Reshaping a nanobody against nucleoside diphosphate kinase regulator

The target was a bacterial protein, nucleoside diphosphate kinase regulator. Its binding site brought together helices, strands and loops, with a hydrophobic patch bordered by charged side chains.

Target sequence: MEHRDIYITEFDLNRLSELLEVGLTFRSSRSESEHLDGLKEELDRAHIVLPKDIPPDAITMNSRVRLSDISKAEKLVYTLVFPRDADAATGRISVLAPVGTAILGCRVGDIIEWPVPAGTRRLKIEEVLYQPEAAGDYHL

Starting nanobody sequence: EVQLVESGGGLVQPGRSLTLSCAASGFTVSSYTLGWYRQAPGKQRELVAAIDDDLINYADSVKGRFTISRDNAKNSIYLQMNSLRPEDTALYYCAAQGFLEPSPYWGQGTQVTVSS

The two are predicted to dock like this:
Amino acid sequence: MEHRDIYITEFDLNRLSELLEVGLTFRSSRSESEHLDGLKEELDRAHIVLPKDIPPDAITMNSRVRLSDISKAEKLVYTLVFPRDADAATGRISVLAPVGTAILGCRVGDIIEWPVPAGTRRLKIEEVLYQPEAAGDYHL
Amino acid sequence: EVQLVESGGGLVQPGRSLTLSCAASGFTVSSYTLGWYRQAPGKQRELVAAIDDDLINYADSVKGRFTISRDNAKNSIYLQMNSLRPEDTALYYCAAQGFLEPSPYWGQGTQVTVSS
Repeated sequence: MEHRDIYITEFDLNRLSELLEVGLTFRSSRSESEHLDGLKEELDRAHIVLPKDIPPDAITMNSRVRLSDISKAEKLVYTLVFPRDADAATGRISVLAPVGTAILGCRVGDIIEWPVPAGTRRLKIEEVLYQPEAAGDYHL
Repeated sequence: EVQLVESGGGLVQPGRSLTLSCAASGFTVSSYTLGWYRQAPGKQRELVAAIDDDLINYADSVKGRFTISRDNAKNSIYLQMNSLRPEDTALYYCAAQGFLEPSPYWGQGTQVTVSS
């Protein structure tokens, strides 16, 4: 299967690995376990870089991004966050949500095919509106 | 809070029809991928039909007999089941998967029994 290069900072990797260790070790629902496995697979194939070396158009933790569903001509703005900060009403999506796992480490212009029970959705990464690393916010 | 409440199940003779309903609360159905699943005794739960805007998918075993539909005004989805067969006997569940949620929401299920 073809895959695109994804980029993850060492800082994000450390925090995401801790999330995976806790989630995979303790009782979680079967569907949460499946999402954790998906995230683990993405992290295993990622290009790991220092925060200062991350491409500025890569989606990192706490980035704000514009996505589009190509088939619906609909554009949406989300912030990719850790699970405890998730809030669907304000557009903060968990990295463990299917769309969150799929976009992590992707770059502007990437097209992601995301299966749903009714078929396949295609999402395009339109723009990174805010990347902590590009803004010098290395603590985020 | 999110809730999905199925209704419309029952005992029917082979060849007859039923309509299942699923009323949603706590979210808007138009923003979700919605589906009907079923689980017969001793079997794994399987997808029967799913709808997401203009995308519709049916299990091969029900194509041409079952129709899924959505009524955004009533915040509900339906499964029209025609030409019912004994093998359609199962507990039928409504499910909703939001774009932003890590897990689907599930209803409690409604029993459909097809026997003469």

Every structure and binding outcome here was computed, and nothing was measured. Numbering runs sequentially along each chain, without an antibody scheme.

At the start, the nanobody's first two binding loops, CDR1 and CDR2, met the target's P117–G119 loop, and CDR2 also reached target K72. From CDR3, F99 and L100 lay against hydrophobic target residues. Each candidate carried replacements in the nanobody and was compared with the baseline, the best design up to that point.

1. With I56L in CDR2 and P102S in CDR3 applied, predicted binding was roughly maintained. I56 had only grazed target A118, while the backbone of P102 had hydrogen-bonded to target H35. The candidate could not be placed reliably, so the fate of those contacts was unknown. The baseline stayed.

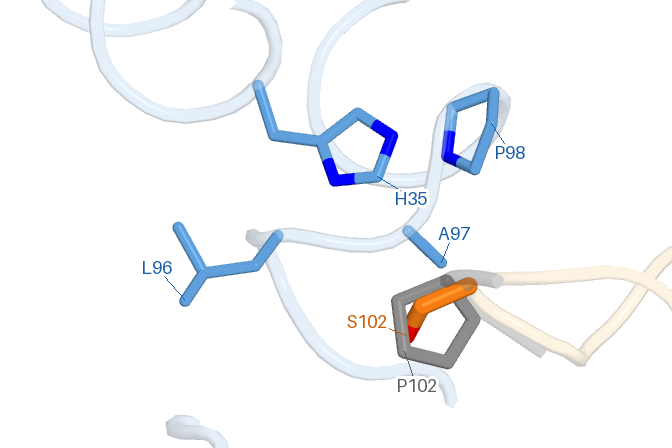
P102S near target H35, A97 and P98, with the old side chain gray, the new one orange and target residues blue. Each close-up shows one of several predicted models, with close polar atoms joined by dashes; the description keeps to bonds found in a majority of the models.

2. There was reason to expect that E101F and S103Q, both in CDR3, made binding neither stronger nor weaker. Before and after, position 101 merely brushed target P98 and position 103 brushed target S31. Neither larger side chain found a close partner, and neither was kept.

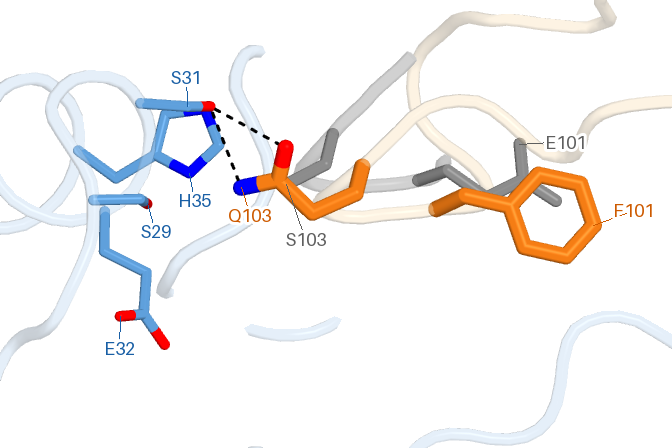
S103Q and E101F with target S29, S31, E32 and H35.

3. Introducing D53G in CDR2 and P102L in CDR3 was predicted to raise binding. Glycine gave up a salt bridge to target K72. Leucine settled against target A97, and the backbone hydrogen bond at 102 moved from target H35 to target S31. The new hydrophobic contact may have outweighed the lost charge pair, though neither replacement was tested alone. Both entered the baseline.

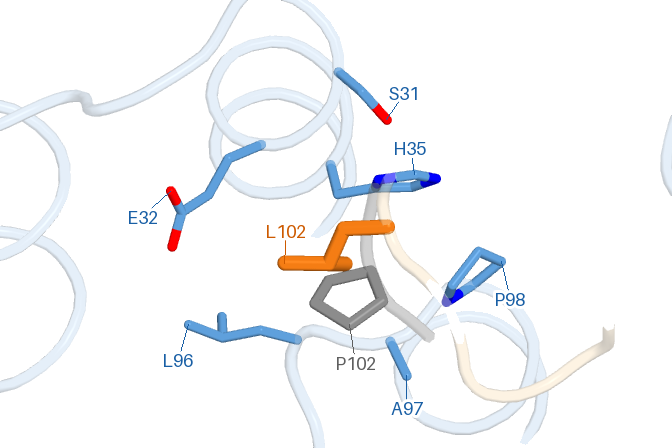
P102L with target S31, E32, H35, A97 and P98.

4. With S31G in CDR1 and A50G in CDR2 applied, modelled binding was reduced. Nanobody S31 had hardly reached target K72, but A50 had rested on target P117 and A118. No dependable pose emerged. Losing the alanine methyl group, or loosening the backbone with glycines, could have been responsible. Both were dropped.

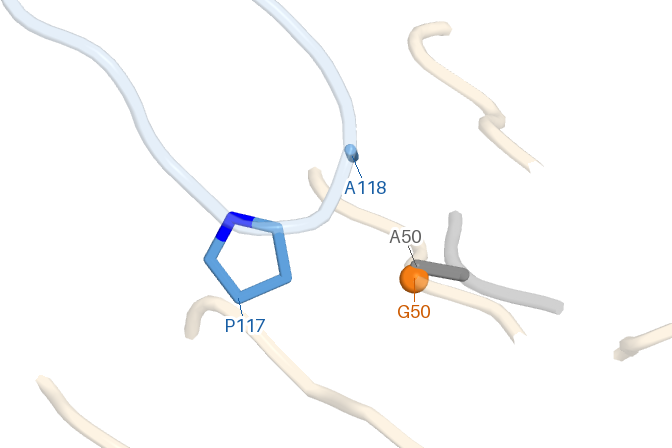
A50G beside target P117 and A118.

5. There was reason to expect that G53Y and L55W made binding much weaker. In CDR2, G53 had skimmed target K72, and L55 had lain along target A118, G119 and T120. The bulky rings may have crowded this area, but the modelled complex was too uncertain to tell. The baseline held.

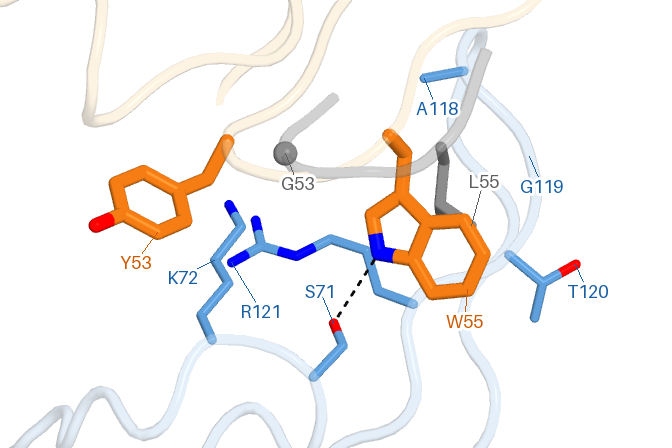
L55W and G53Y with target S71, K72 and A118–R121.

6. Introducing A50P and F99E was predicted to lower binding sharply, and the pair was discarded. Nanobody F99 had nestled among target L76, V99, R121 and L123, largely greasy surroundings where a charge could be costly. Proline might also have distorted the backbone facing target P117 and A118. Without a trustworthy pose, both explanations remained guesses.

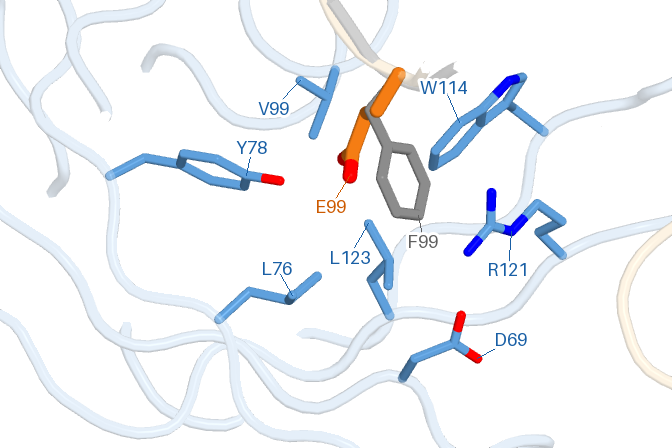
F99E, laid onto the earlier design's pose, among target L76, Y78, V99, R121 and L123.

7. With T33S in CDR1 and I56W in CDR2 applied, computed binding was about the same. Serine, a methyl group smaller, loosened the contact with target V116 and P117, while tryptophan stayed as marginal to target A118 as isoleucine had been. Nanobody F99 also lost its packing against target V99. These losses seemed tolerable, but the baseline did not change.

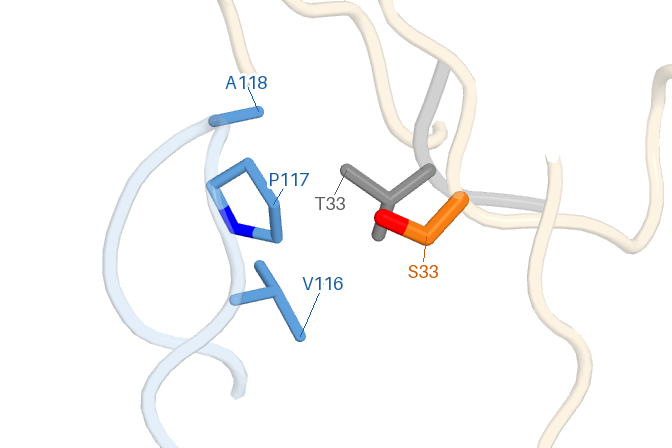
T33S next to target V116, P117 and A118.

8. There was reason to expect that N57V, in CDR2, made binding far weaker. Asparagine had hydrogen-bonded to the backbone of target P117 and leaned on A118. The candidate had no convincing placement, but a valine side chain cannot form that bond, which suggested that the amide helped anchor the target loop. N57 stayed.

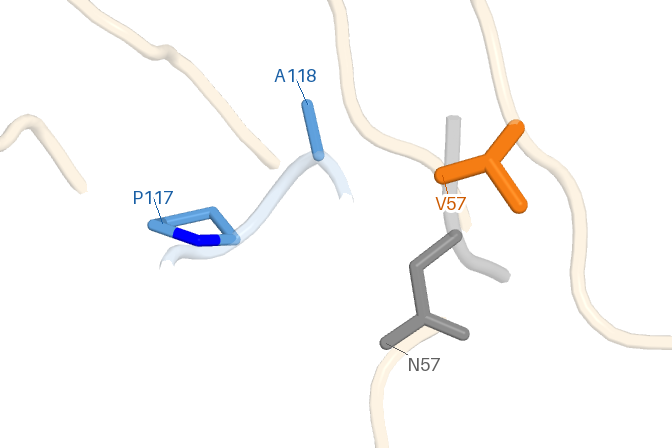
N57V beside target P117 and A118.

9. Introducing T33Y and N57K was predicted to lower binding greatly. Tyrosine put a large ring where threonine had fitted against target V116 and P117, and lysine removed the amide bonded to the P117 backbone. Either could have upset the fit, and no reliable structure distinguished them. Neither was retained.

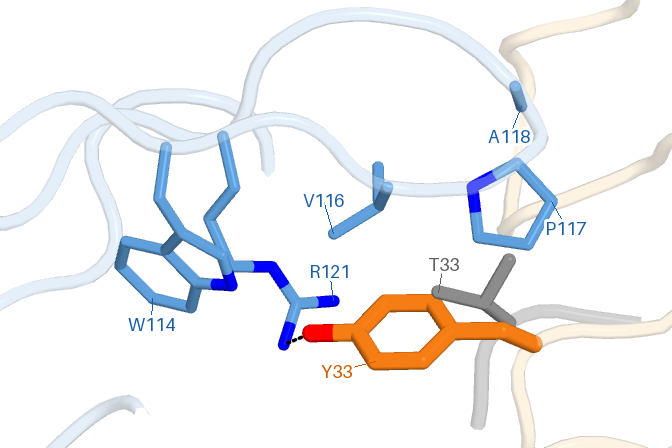
T33Y with target W114, V116, P117, A118 and R121.

10. With F99Y applied in CDR3, predicted binding was enhanced. The ring still sat against target L76, V99, R121 and L123, but the residue now hydrogen-bonded to target D69 and R121, and its backbone paired with that of target V99. Tyrosine apparently suited a hydrophobic patch with a polar rim. This candidate became the baseline.

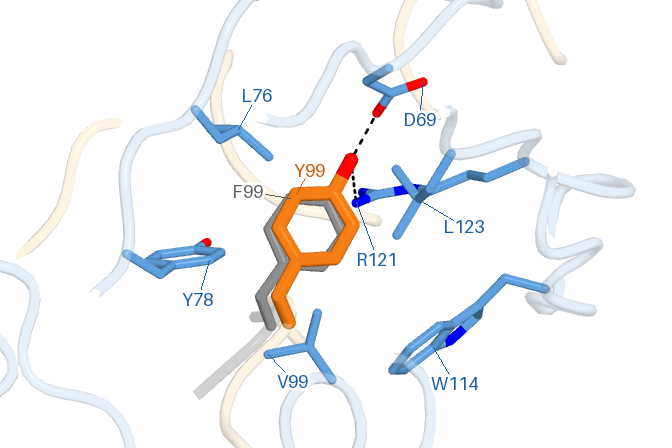
F99Y among target D69, L76, V99, R121 and L123.

11. There was reason to expect that L55R and N57K made binding weaker. Leucine's packing on target A118 and G119 and asparagine's bond to target P117 gave way to glancing contacts. Long, charged side chains seemed a poor match for this uncharged stretch of loop, and they were left behind.

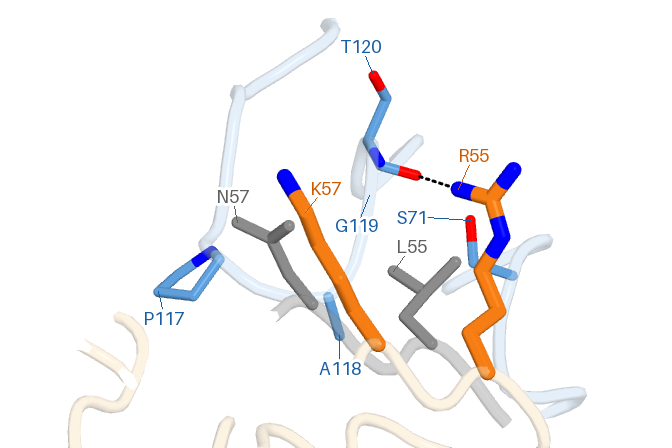
L55R and N57K with target S71 and P117–T120.

12. Introducing Y32F in CDR1 and I51R in CDR2 was predicted to raise binding. Their own contacts did not explain it, since F32 only skirted target K72 and R51 only skirted target A118. Elsewhere, nanobody L55 gained packing on target S71, and Y99 gained a hydrogen bond to target K72, so the benefit may have been indirect. Both were carried forward.

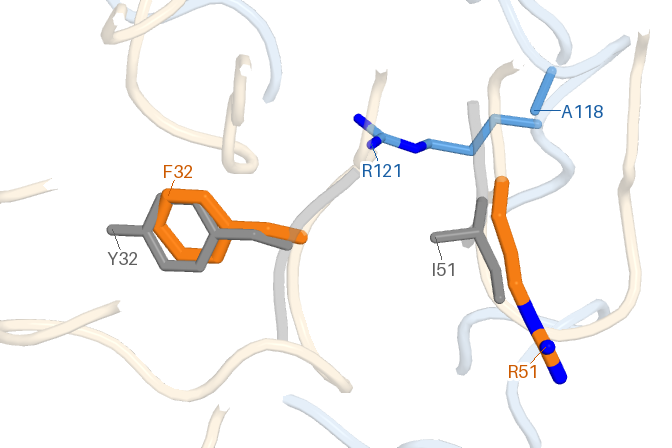
Y32F and I51R with target A118 and R121.

13. With A50M in CDR2 and L100V in CDR3 applied, modelled binding was greatly reduced. Methionine may have been too large for alanine's place against target P117 and A118, or valine too short to match leucine's reach to target I93 and A97. The candidate's position was unresolved, and the baseline stood.

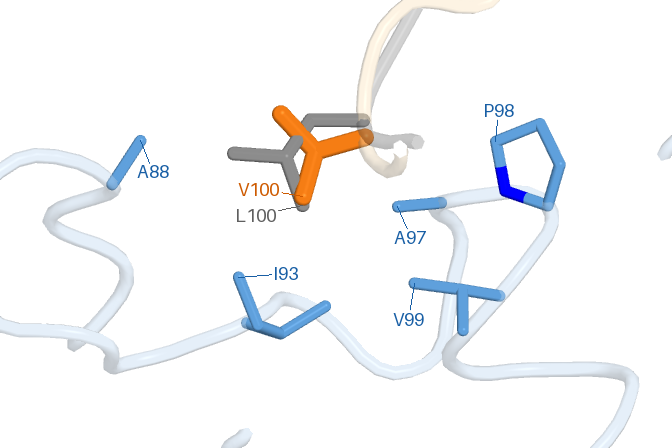
L100V with target A88, I93, A97, P98 and V99.

14. There was reason to expect that the reversion Y99F made binding much weaker. Phenylalanine still packed broadly, now reaching target Y78, W114 and L123, but the hydrogen bonds to target D69, K72 and the V99 backbone disappeared. Among other shifts, nanobody T33 lost its bond to target R121. This lone replacement isolated the hydroxyl group and implied that extra packing could not substitute for it. Y99 remained.

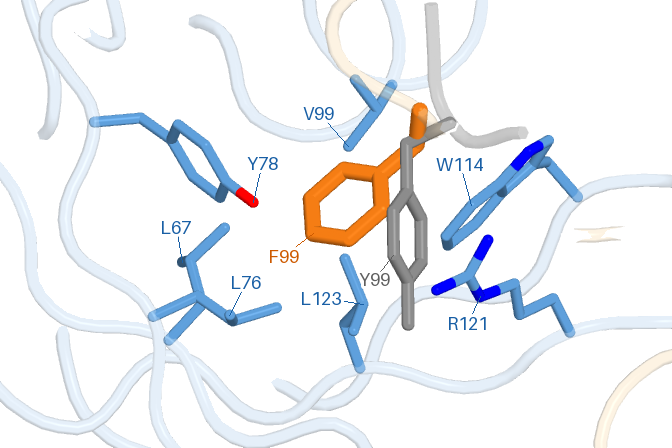
Y99F among target L76, Y78, V99, W114, R121 and L123.

15. Introducing D52Q in CDR2 and Y99D in CDR3 was predicted to lower binding. Glutamine removed a like-charge approach to target D69, but traded salt bridges with target K72 and R121 for simple packing on R121. Aspartate at 99 hydrogen-bonded to target Y78 and formed a salt bridge with R121, while losing tyrosine's bonds and its contact with target L76. The new polar contacts may have compensated only partly. The pair was not adopted.

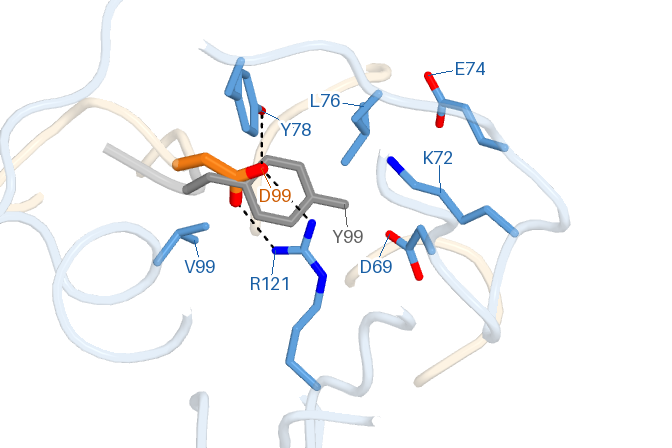
Y99D with target D69, K72, L76, Y78, V99 and R121.

16. With L55R and Y99F applied, computed binding was sharply reduced. Arginine exchanged leucine's packing for a hydrogen bond to the backbone of target T120, and came close to the similarly charged target R122. Phenylalanine again lacked tyrosine's hydrogen bonds. Because Y99F alone had caused a large predicted loss, arginine's share was unclear. The baseline was unchanged.

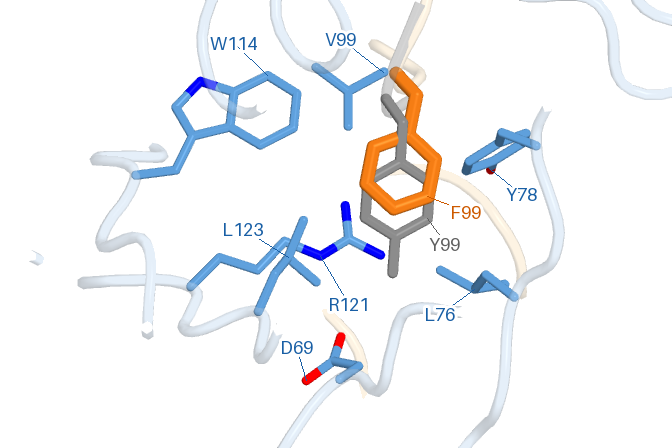
Y99F with target D69, L76, V99, W114, R121 and L123.

17. There was reason to expect that S30R in CDR1 and S103D in CDR3 made binding stronger. Position 30 stayed peripheral, brushing target E74 instead of K72, whereas aspartate turned a faint contact with target S31 into a hydrogen bond. That bond was a plausible contributor, as was arginine's attraction to E74, but their effects were not separated. Both joined the baseline.

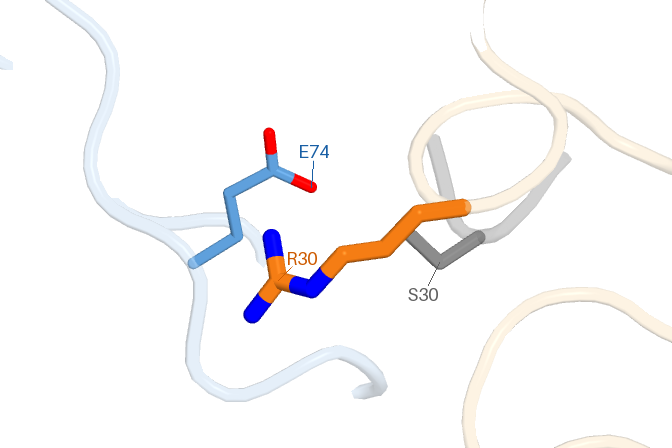
S30R near target E74.

18. Introducing R30S and Y99F was predicted to lower binding steeply. The restored serine made a backbone hydrogen bond to target K72, but position 99 lost its bonds to target D69, K72 and V99, and nanobody T33 again let go of target R121. The resemblance to candidate 14 pointed to the missing hydroxyl as the likely cause. Neither reversion was kept.

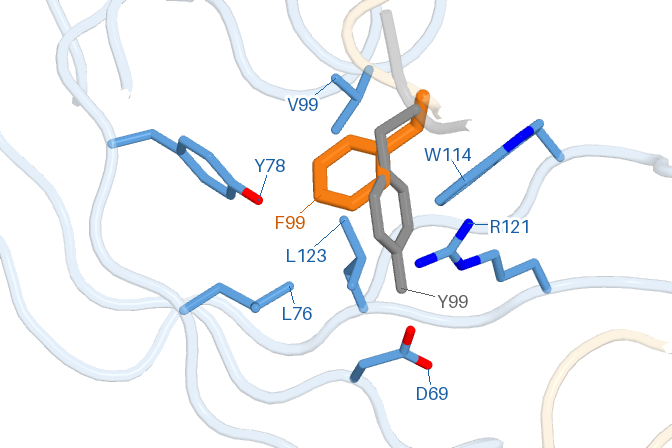
Y99F with target D69, L76, Y78, V99, W114 and R121.

The best design overall was candidate 17, which carried S30R, Y32F, I51R, D53G, F99Y, P102L and S103D. Its predicted binding was far better than that of the starting nanobody, with moderate confidence in the modelled interface.

Final nanobody sequence: EVQLVESGGGLVQPGRSLTLSCAASGFTVRSFTLGWYRQAPGKQRELVAARDGDLINYADSVKGRFTISRDNAKNSIYLQMNSLRPEDTALYYCAAQGYLELDPYWGQGTQVTVSS

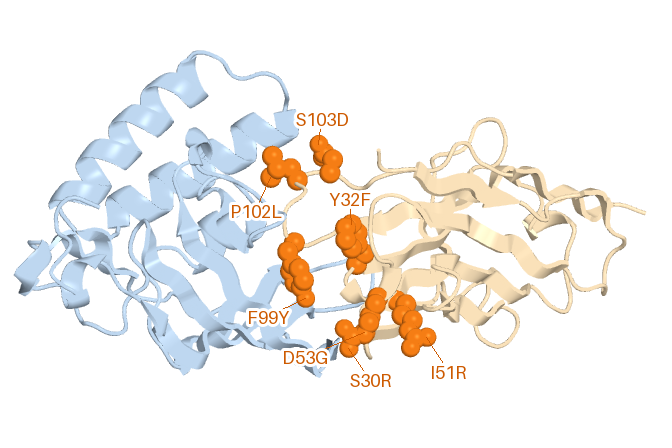
The whole final complex, with the target pale blue, the nanobody pale orange and side chains that differ from the start as orange spheres.

The predictions most clearly favored tyrosine at nanobody position 99, with a ring to cover target L76 and V99 and a hydroxyl to reach target D69 and K72. They also favored asparagine at 57, bonded to the backbone of target P117. Against the same target loop, the best design kept a small alanine at 50 and a leucine at 55, while nanobody T33 and D52 engaged target R121. In CDR3, leucines at 100 and 102 supplied packing, and aspartate at 103 bonded to target S31. Support for these surrounding positions was less direct, because they only changed in pairs.

The clearest things to avoid were removing the hydroxyl at 99 and losing the amide at 57. Candidates with an acid at 99, arginine or tryptophan at 55, or glycine, proline or methionine at 50 also fared worse in the predictions, though each carried a second replacement. Overall, the models favored snug, modestly sized side chains along the target's P117 loop, and hydrophobic packing backed by hydrogen bonds in the patch beside it.